Scientist: The target is a transcriptional regulatory protein from Sporosarcina.

Target sequence: MVHTIQVMIIEDDFRVSQINRQLIENITGFHVLVETKTAAEALAFLQRTESLPDLILLDIYIPDSPGLELFWRLRKDYPLIDIILLTATKEAETIQEVMHGGIADFLIKPVTPERLTKSFTLYRSNQVVLTSKSELTQADVDRIMGIAAPQVSSNSTDSLPKSIDQLTLDRIEKIFDSTPTAGMTAVDTGEAAGVSRSTARRYLEYLVSTGKIEAQLHYGVVGRPERIYSKP

Starting minibinder: MSRKELREANKAFNEKMSKLLQKHKKAKKAGDAKSQDELYDEMVDLILEYAVKIGNTSERYINRLIKRLLNYTN

The two are predicted to dock like this:
């Protein structure tokens, strides 16, 4: 089943909004669900809609949202909707603030059709890669994550997220090297590695995100749903 | 699931997730690694429960939501 990414456009300039809609609609795998001109319209739609958008294309300069007010409201109230920002500003302070809030991409106006297409294509590819088979190469991963730039020496010494300890990661990964047939829960992994369920969960989901292990949801009528982790 | 039930499920999920993310932000600012792990674990479980409730339990969908959570909490 092909998943079509539902896009919401928030842009006060009608002509810019129509141009962006047309560009997005011409990219395979995307559909523009709604175009709104104000923060009030956008928030009203999100409150009423039966189907939330997957992705918001947000112009940072919306008349009823001074500065980054709408951006932060969306992050707070709809934390799992991705945002691509459009802005005319190049000020480092604004860029740093938004980067700390977590965005899918940051586009500086005027945005060429090529740059918009690249942004959306990369967004789509990241979702496809993360849910596809585990047989991707490191080069494929690097291209998807936008790491295909010239080698930087800092990449060779500090590739892990700050919250991930290599020794703990190695211990957890080795558990799956010796597990012949059965998958493991976060509890099982924590017991085997000598860490809490919560710590194990964090490392397991990191390993899933990198493709080193896979997860399968097990659920029934009674009890909470549970992820079972295993080697591909 | 009716349209009304889906809207209610979405609202409940977003409310709970938003509260947990706020608590996680406070724990991160305080340097409380244990609370950060516990809150992350709770948010993953909330995603799984939500996926089951709305009837979209594909691994692709779940992995996307959890990846967003990982990026957000990192």
């Amino acid at each position: 089943m092909v998943h079509t990414i539902q896009v919401m456009i928030i842009e006060d300039d009608f002509r810019v909004s129509q141009i962006n809609r047309q560009l997005i609609e011409n990219i395979t795998g995307f559909h523009v669900l709604v175009e709104t001109k104000t923060a009030a319209e956008a928030l009203a739609f999100l409150q009423r809609t039966e189907s939330l958008p997957d992705l918001i294309l947000l112009d940072i300069y919306i008349p009823d949202s001074p500065g980054l007010e709408l951006f932060w409201r969306l992050r707070k109230d709809y934390p799992l909707i991705d945002i691509i920002l459009l802005t005319a500003t190049k000020e480092a302070e604004t860029i740093q603030e938004v980067m700390h809030g977590g965005i899918a991409d940051f586009l500086i106006k005027p945005v060429t059709p090529e740059r918009l297409t690249k942004s959306f294509t990369l967004y789509r590819s990241n979702q496809v890669v993360l849910t596809s088979k585990s047989e991707l190469t490191q080069a494929d991963v690097d291209r998807i994550m936008g790491i295909a730039a010239p080698q930087v020496s800092s990449n060779s010494t500090d590739s892990l997220p700050k919250s991930i300890d290599q020794l703990t990661l190695d211990r957890i990964e080795k558990i799956f090297d010796s597990t012949p047939t059965a998958g493991m829960t976060a509890v099982d992994t924590g017991e085997a590695a000598g860490v809490s369920r919560s710590t194990a969960r964090r490392y397991l989901e990191y390993l899933v995100s990198t493709g080193k292990i896979e997860a399968q949801l097990h659920y029934g009528v009674v009890g909470r749903p549970e992820r079972i982790y295993s080697k591909p | 699931m009716s349209r009304k039930e889906l809207r209610e499920a979405n609202k409940a999920f977003n409310e709970k997730m938003s509260k947990l993310l706020q608590k996680h932000k406070k724990a991160k600012k305080a340097g409380d690694a244990k609370s950060q792990d516990e809150l992350y674990d709770e948010m993953v479980d909330l995603i799984l429960e939500y996926a089951v409730k709305i009837g979209n339990t594909s691994e692709r969908y779940i992995n996307r939501l959890i990846k967003r959570l990982l990026n957000y909490t990192n």

Colleague: The structures and outcomes here come from a model, so they are plausible predictions that no measurement has confirmed.

Scientist: The first trial makes Asp37→Trp and Asn74→Phe in the binder. What happens?

Colleague: The pair is expected to hurt, so the start remains our working design. Asp37 forms a salt bridge with target Arg202, hydrogen-bonds to Thr199 and rests against Ser198. Tryptophan only touches Thr199, and the binder shifts. Phe74 reaches target Ser163 and Arg202, which may be too little to repay the lost polar bonds.

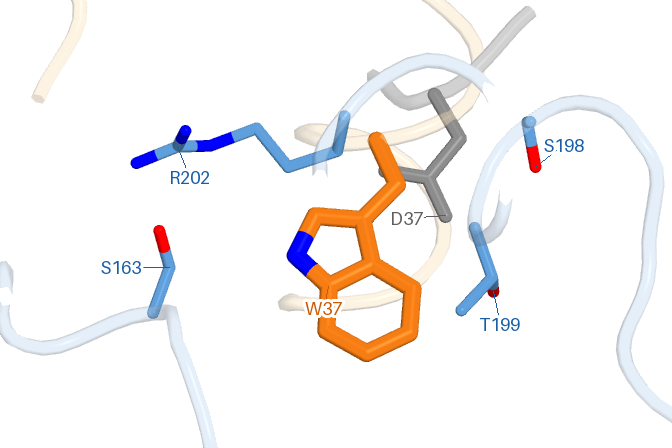
Asp37→Trp, with the old side chain gray, the new one orange, and target Ser163, Ser198, Thr199 and Arg202 blue. Each close-up shows one of several predicted models, with close polar atoms joined by dashes; only those that persist from model to model count as bonds in the text.

Scientist: What about Arg68→Lys?

Colleague: The modelled interface improves, and Lys68 enters the working design. Lysine keeps the hydrogen bond to the backbone of target Leu80 and adds one to that of Asp54, although here it gives up the Ile81 contact and Asp82 salt bridge. Its compact charged tip may fit better among these backbone oxygens.

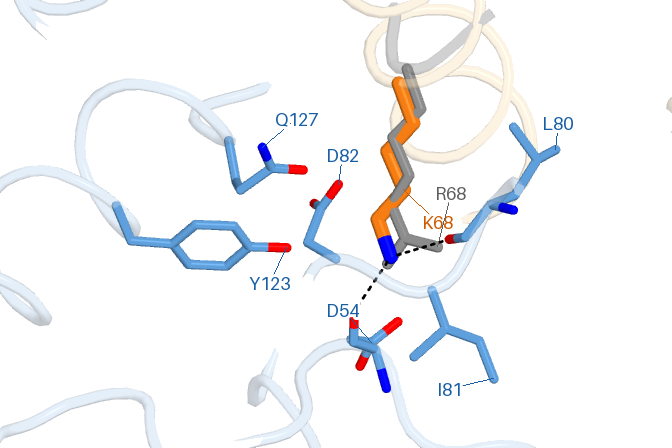
Arg68→Lys beside target Asp54, Leu80, Ile81 and Asp82.

Scientist: And Arg7→Asp, Asn14→Lys and Glu59→Met together?

Colleague: That is expected to be a far weaker binder, and none is kept. Positions 7 and 14 lose their contacts with target Arg48 and Tyr78, while Met59 lies against target Gln216 as glutamate does. The binder moves, and its Arg3 and Leu6 leave target Glu50. Loosening of the binder's first helix is a plausible cause, but no single mutation can be blamed.

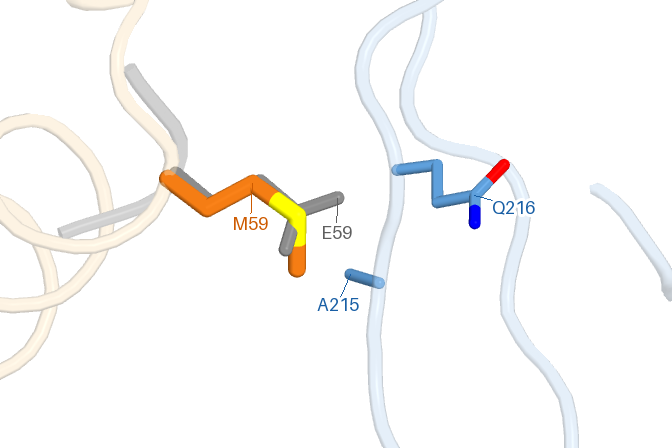
Glu59→Met near target Ala215 and Gln216, with the old binder overlaid on the new pose.

Scientist: How do Glu38→Gln, Val44→Leu and Tyr50→Trp fare?

Colleague: The modelled interface deteriorates, so they are dropped. Positions 38 and 50 lose faint contacts. Leu44 reaches target Glu205 as well as Arg201, but binder Tyr40 stops resting on either. The larger leucine may be crowding its neighbour.

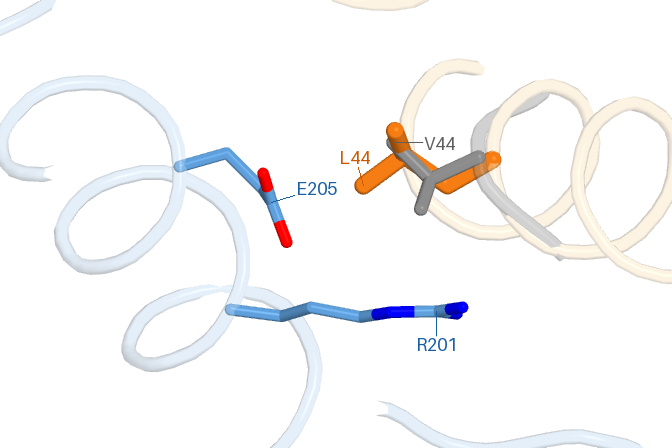
Val44→Leu beside target Arg201 and Glu205.

Scientist: What do Lys11→Ile and Tyr40→Phe do?

Colleague: They are expected to help, and both join the working design. Phe40 keeps tyrosine's contacts with target Arg201, Arg202 and Glu205, suggesting that the ring matters and the hydroxyl is dispensable. Ile11 grazes target Gln47, where lysine has no lasting partner. Binder Ile62 also gains contact with target Arg227, and binder Lys67 bonds to the backbone of target Asn126. Either mutation could be responsible.

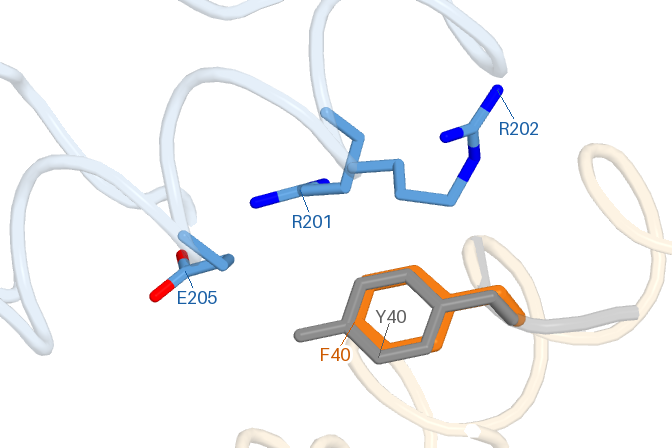
Tyr40→Phe with target Arg201, Arg202 and Glu205.

Scientist: What about Asn14→Arg with Lys26→Ile?

Colleague: By the model, that design is less likely to bind, and it is set aside. Position 26 stays clear of the target. Position 14 trades target Tyr78 for Arg75, bringing two positive charges together. The binder shifts, breaking the salt bridge from its Arg3 to target Glu50.

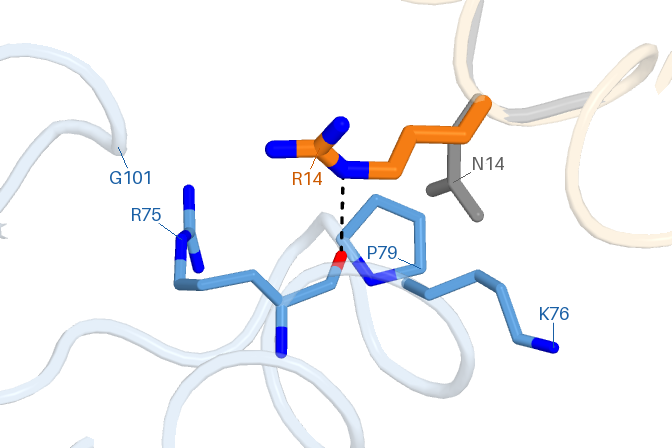
Asn14→Arg near target Arg75, Lys76 and Pro79, with the old binder overlaid on the new pose.

Scientist: And Asn14→Arg alone?

Colleague: It too is expected to hurt, so Asn14 stays. Arginine again sits by target Arg75, now with a hydrogen bond to the backbone of Pro79. The binder's first helix leaves target Arg48 and Glu50 for Trp72, Lys76 and Glu97. These gains apparently fail to offset the lost contacts and nearby like charge.

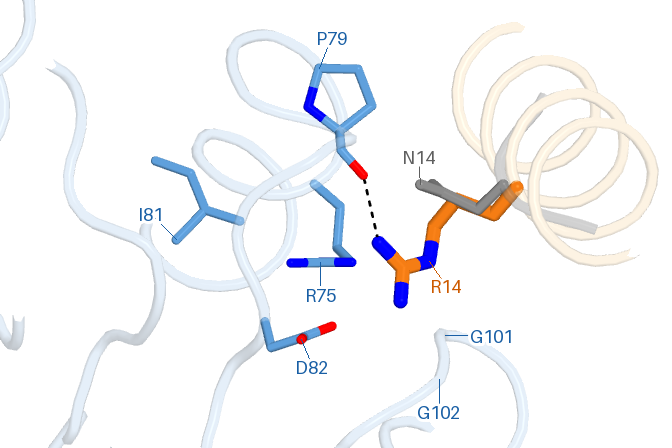
Asn14→Arg near target Arg75, Pro79 and Asp82, with the old binder overlaid on the new pose.

Scientist: How about Ile47→Val, Tyr50→Phe and Tyr72→Arg?

Colleague: A weaker binder is expected, and the working design stands. The shorter Val47 loses target Leu80, while Phe50 settles on target Pro79. Position 72 exchanges contact with target Arg75 and Pro79 for a salt bridge to Asp82. Reduced cover of the nonpolar patch could matter, but the binder also moves, obscuring the cause.

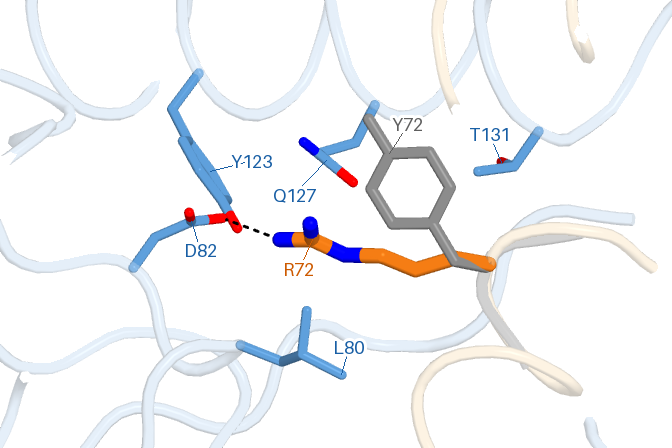
Tyr72→Arg near target Leu80 and Asp82, with the old binder overlaid on the new pose.

Scientist: What comes of Leu6→Arg and Leu65→Phe?

Colleague: The modelled interface deteriorates, and neither is kept. Arg6 touches target Glu50 as leucine does, without forming a salt bridge. Phe65 sits more fully on target Leu80, but binder Phe13 and Met17 lose that residue. The ring may gain its contact at their expense.

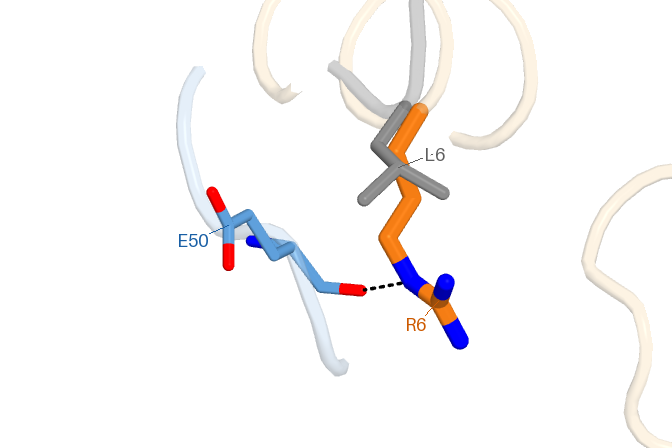
Leu6→Arg beside target Glu50.

Scientist: And Tyr61→Trp?

Colleague: It is expected to hurt, so tyrosine stays. Tyr61 lies against target His3, whereas the bulkier tryptophan finds no stable partner. Binder Asn10 also loses its hydrogen bonds to the backbone of target Thr49 and Glu50, suggesting a wider disturbance.

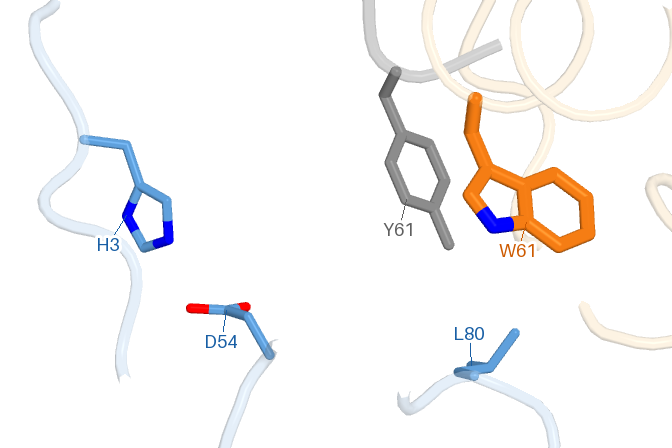
Tyr61→Trp with target His3, Asp54 and Leu80.

Scientist: What happens with Glu38→Gln and Asp41→Asn?

Colleague: Binding becomes less likely, by the model, and both acids are retained. Position 38 only brushes target Ser198 either way. Asp41 forms salt bridges with target Arg197 and Arg201, which neutral asparagine reduces to hydrogen bonds. Since the shapes are so similar, the lost negative charge is the likely cost.

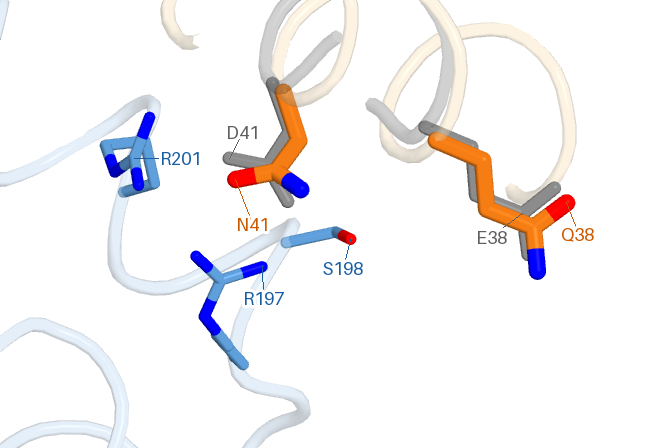
Asp41→Asn and Glu38→Gln with target Arg197, Ser198 and Arg201.

Scientist: How does Phe13→Ile do?

Colleague: It is expected to be a weaker binder, so Phe13 remains. Both side chains contact target Leu80, which alone explains little. Binder Arg64 switches from target His3 to Tyr123, and binder Lys68 loses its bond to the backbone of target Asp54, so the cost may be indirect.

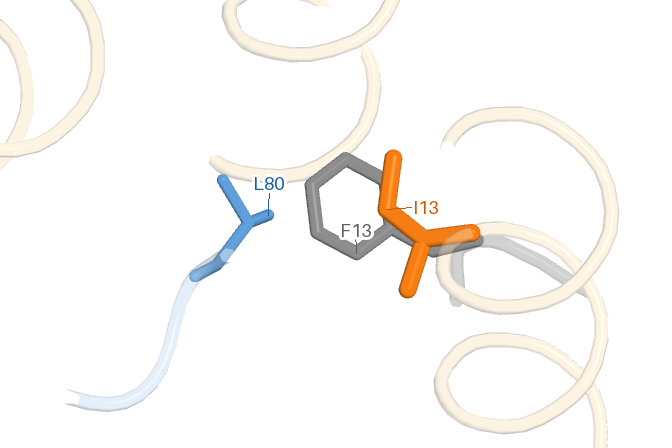
Phe13→Ile beside target Leu80.

Scientist: And Leu48→Phe?

Colleague: The modelled interface deteriorates, and leucine stays. Phenylalanine keeps target Leu217, Pro225 and Arg227 and adds Arg201, but binder Ile62 loses target Arg227. Leucine may already fill this site, leaving a ring to disturb its neighbours.

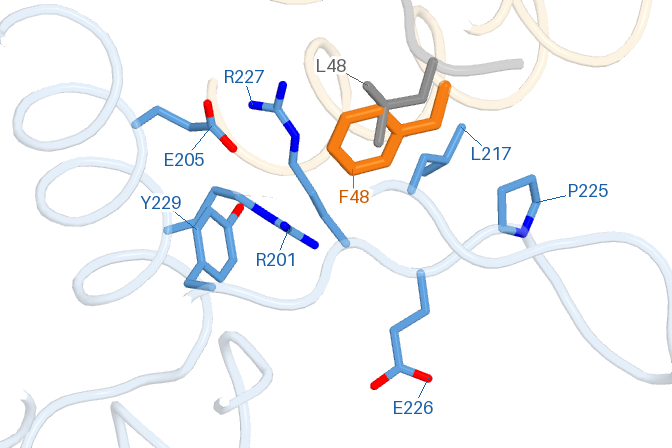
Leu48→Phe among target Arg201, Leu217, Pro225 and Arg227.

Scientist: What about Leu70→Phe?

Colleague: That is expected to hurt as well and is dropped. The side chain leaves target Glu205 for Pro161, Ile164 and Tyr206. Those are reasonable partners for a ring, but binder Phe13 and Met17 come off target Leu80, which may outweigh the local gain.

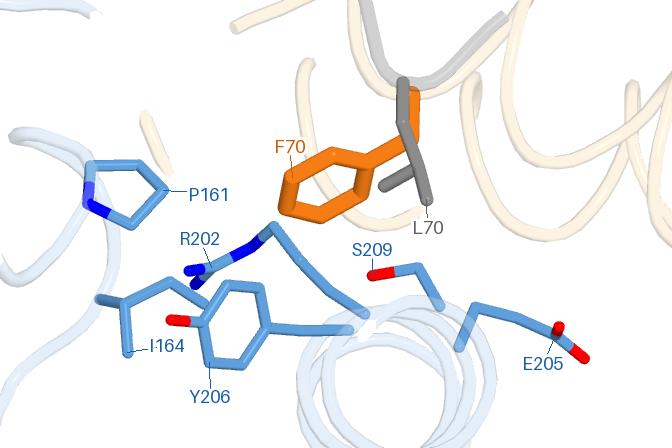
Leu70→Phe among target Pro161, Ile164, Glu205 and Tyr206.

Scientist: How do Asn10→Ile, Lys26→Ile and Lys68→Arg fare?

Colleague: The design is about as likely to bind as before, by the model, and is not adopted. Isoleucine's side chain cannot make Asn10's hydrogen bonds to target Thr49 and Glu50, and in a shifted pose it lies against Trp72, Arg75 and Lys76. Position 68 moves its salt bridge from target Asp82, which lysine reaches in the working design, to Asp54. Position 26 still has no partner. Gains and losses may cancel.

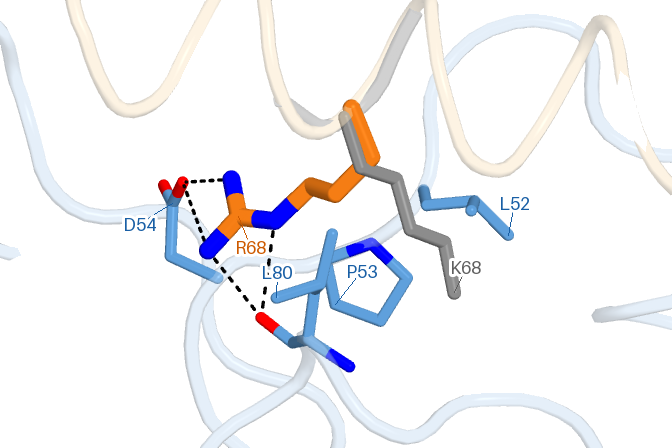
Lys68→Arg near target Leu52, Pro53, Asp54 and Leu80, with the old binder overlaid on the new pose.

Scientist: And Asn10→Ile, Asn14→Arg and Lys29→Ala?

Colleague: This is expected to be a stronger binder, and all three enter the working design. The binder's first helix again leaves target Arg48 and Glu50. Ile10 lies along target Arg75 and Lys76, whose long side chains offer nonpolar surface, and binder Arg7 pairs with target Glu97. Arg14 is still near target Arg75 and bonds to the backbone of Pro79, but also forms a salt bridge with Asp82. Position 29 has no lasting contact before or after.

Arg14 alone is expected to hurt, so its setting matters. Perhaps Ile10 suits the shifted pose while the salt bridge offsets the repulsion, though a contribution from Ala29 cannot be excluded.

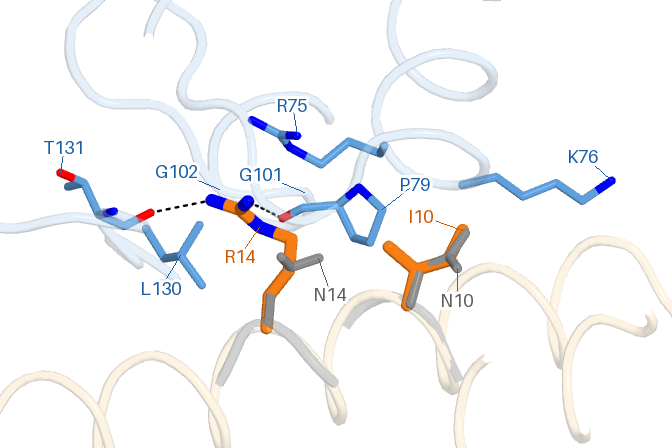
Asn14→Arg and Asn10→Ile near target Arg75, Lys76 and Pro79, with the old binder overlaid on the new pose.

Scientist: What does Tyr72→Ala do?

Colleague: It is expected to make little difference, and tyrosine stays. Alanine loses the contact with target Leu80 and the hydrogen bond to its backbone. Binder Arg14 loses its salt bridge too, so that bridge seems inessential. Binder Thr57 gains target Tyr219, but the contacts do not clearly explain the tolerance.

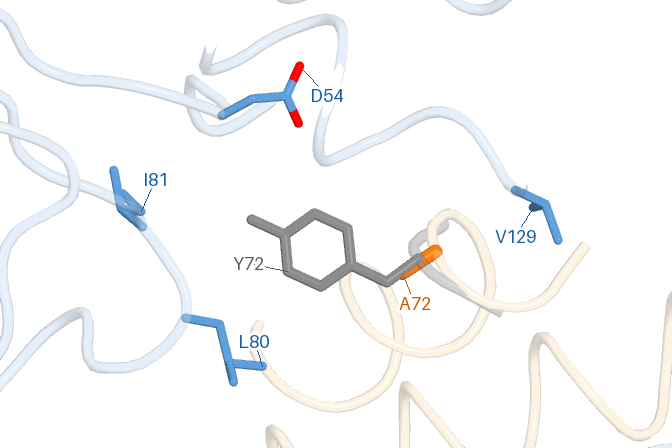
Tyr72→Ala with target Asp54, Leu80, Ile81 and Val129.

Scientist: What about Asp41→Phe, Arg64→Tyr and Tyr72→Leu?

Colleague: The modelled interface deteriorates, and none is kept. Phe41 touches target Arg197 and Arg201 but cannot form aspartate's salt bridges. Arg64 bonds to the target backbone at Leu46, Gln47 and Thr49, while tyrosine keeps only Gln47. Leu72 touches target Leu80 without the hydrogen bond. Since position 72 tolerates alanine, the other mutations are likelier causes.

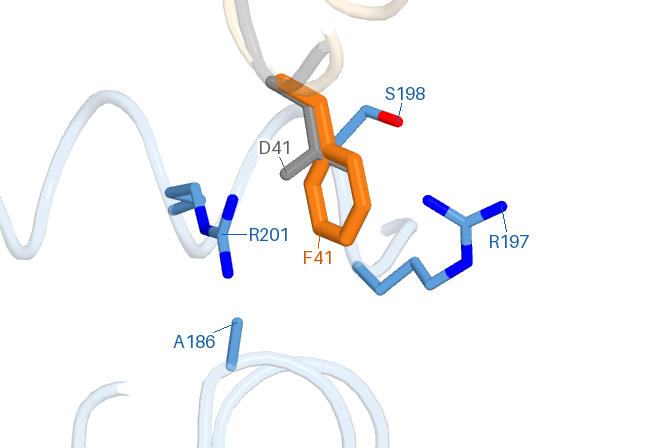
Asp41→Phe beside target Arg197, Ser198 and Arg201.

Scientist: Which design comes out best overall?

Colleague: The one carrying Asn10→Ile, Lys11→Ile, Asn14→Arg, Lys29→Ala, Tyr40→Phe and Arg68→Lys. It is expected to be a far stronger binder than the start, and its interface is predicted with confidence.

Final sequence: MSRKELREAIIAFREKMSKLLQKHKKAKAAGDAKSQDELFDEMVDLILEYAVKIGNTSERYINRLIKKLLNYTN

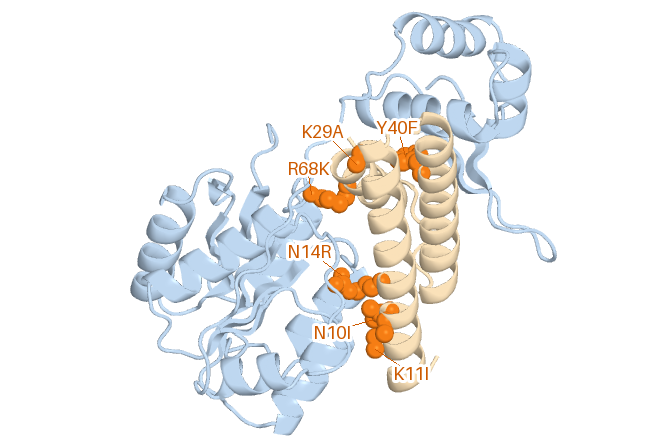
The final complex, with the target pale blue, the binder pale orange and the side chains that differ from the start as orange spheres.

Scientist: So what does this target want from a binder?

Colleague: The predictions favor acids at binder positions 41, 45 and 49, facing the target's Arg197, Arg201 and Arg224, with Asp37 hydrogen-bonding to target Thr199. Nearby, they favor a ring at binder position 40 over target Arg201, Arg202 and Glu205. Modest aliphatic side chains, binder Val44, Leu48 and Ile62, cover target Arg201, Leu217, Pro225 and Arg227.

The target's Pro79 and Leu80 take nonpolar cover from binder Phe13, Met17 and Leu65, with lysine favored alongside at 68. On the binder's first helix, Ile10 and Arg14 are favored as part of a combination, in a pose where binder Arg7 meets target Trp72 and Glu97.

The predictions argue against removing the acids that face the target's arginines, and against enlarging binder positions 44, 48, 61, 65 or 70, though some of these changes appear only in groups. A bigger side chain here often gains a contact while the rest of the binder loses others.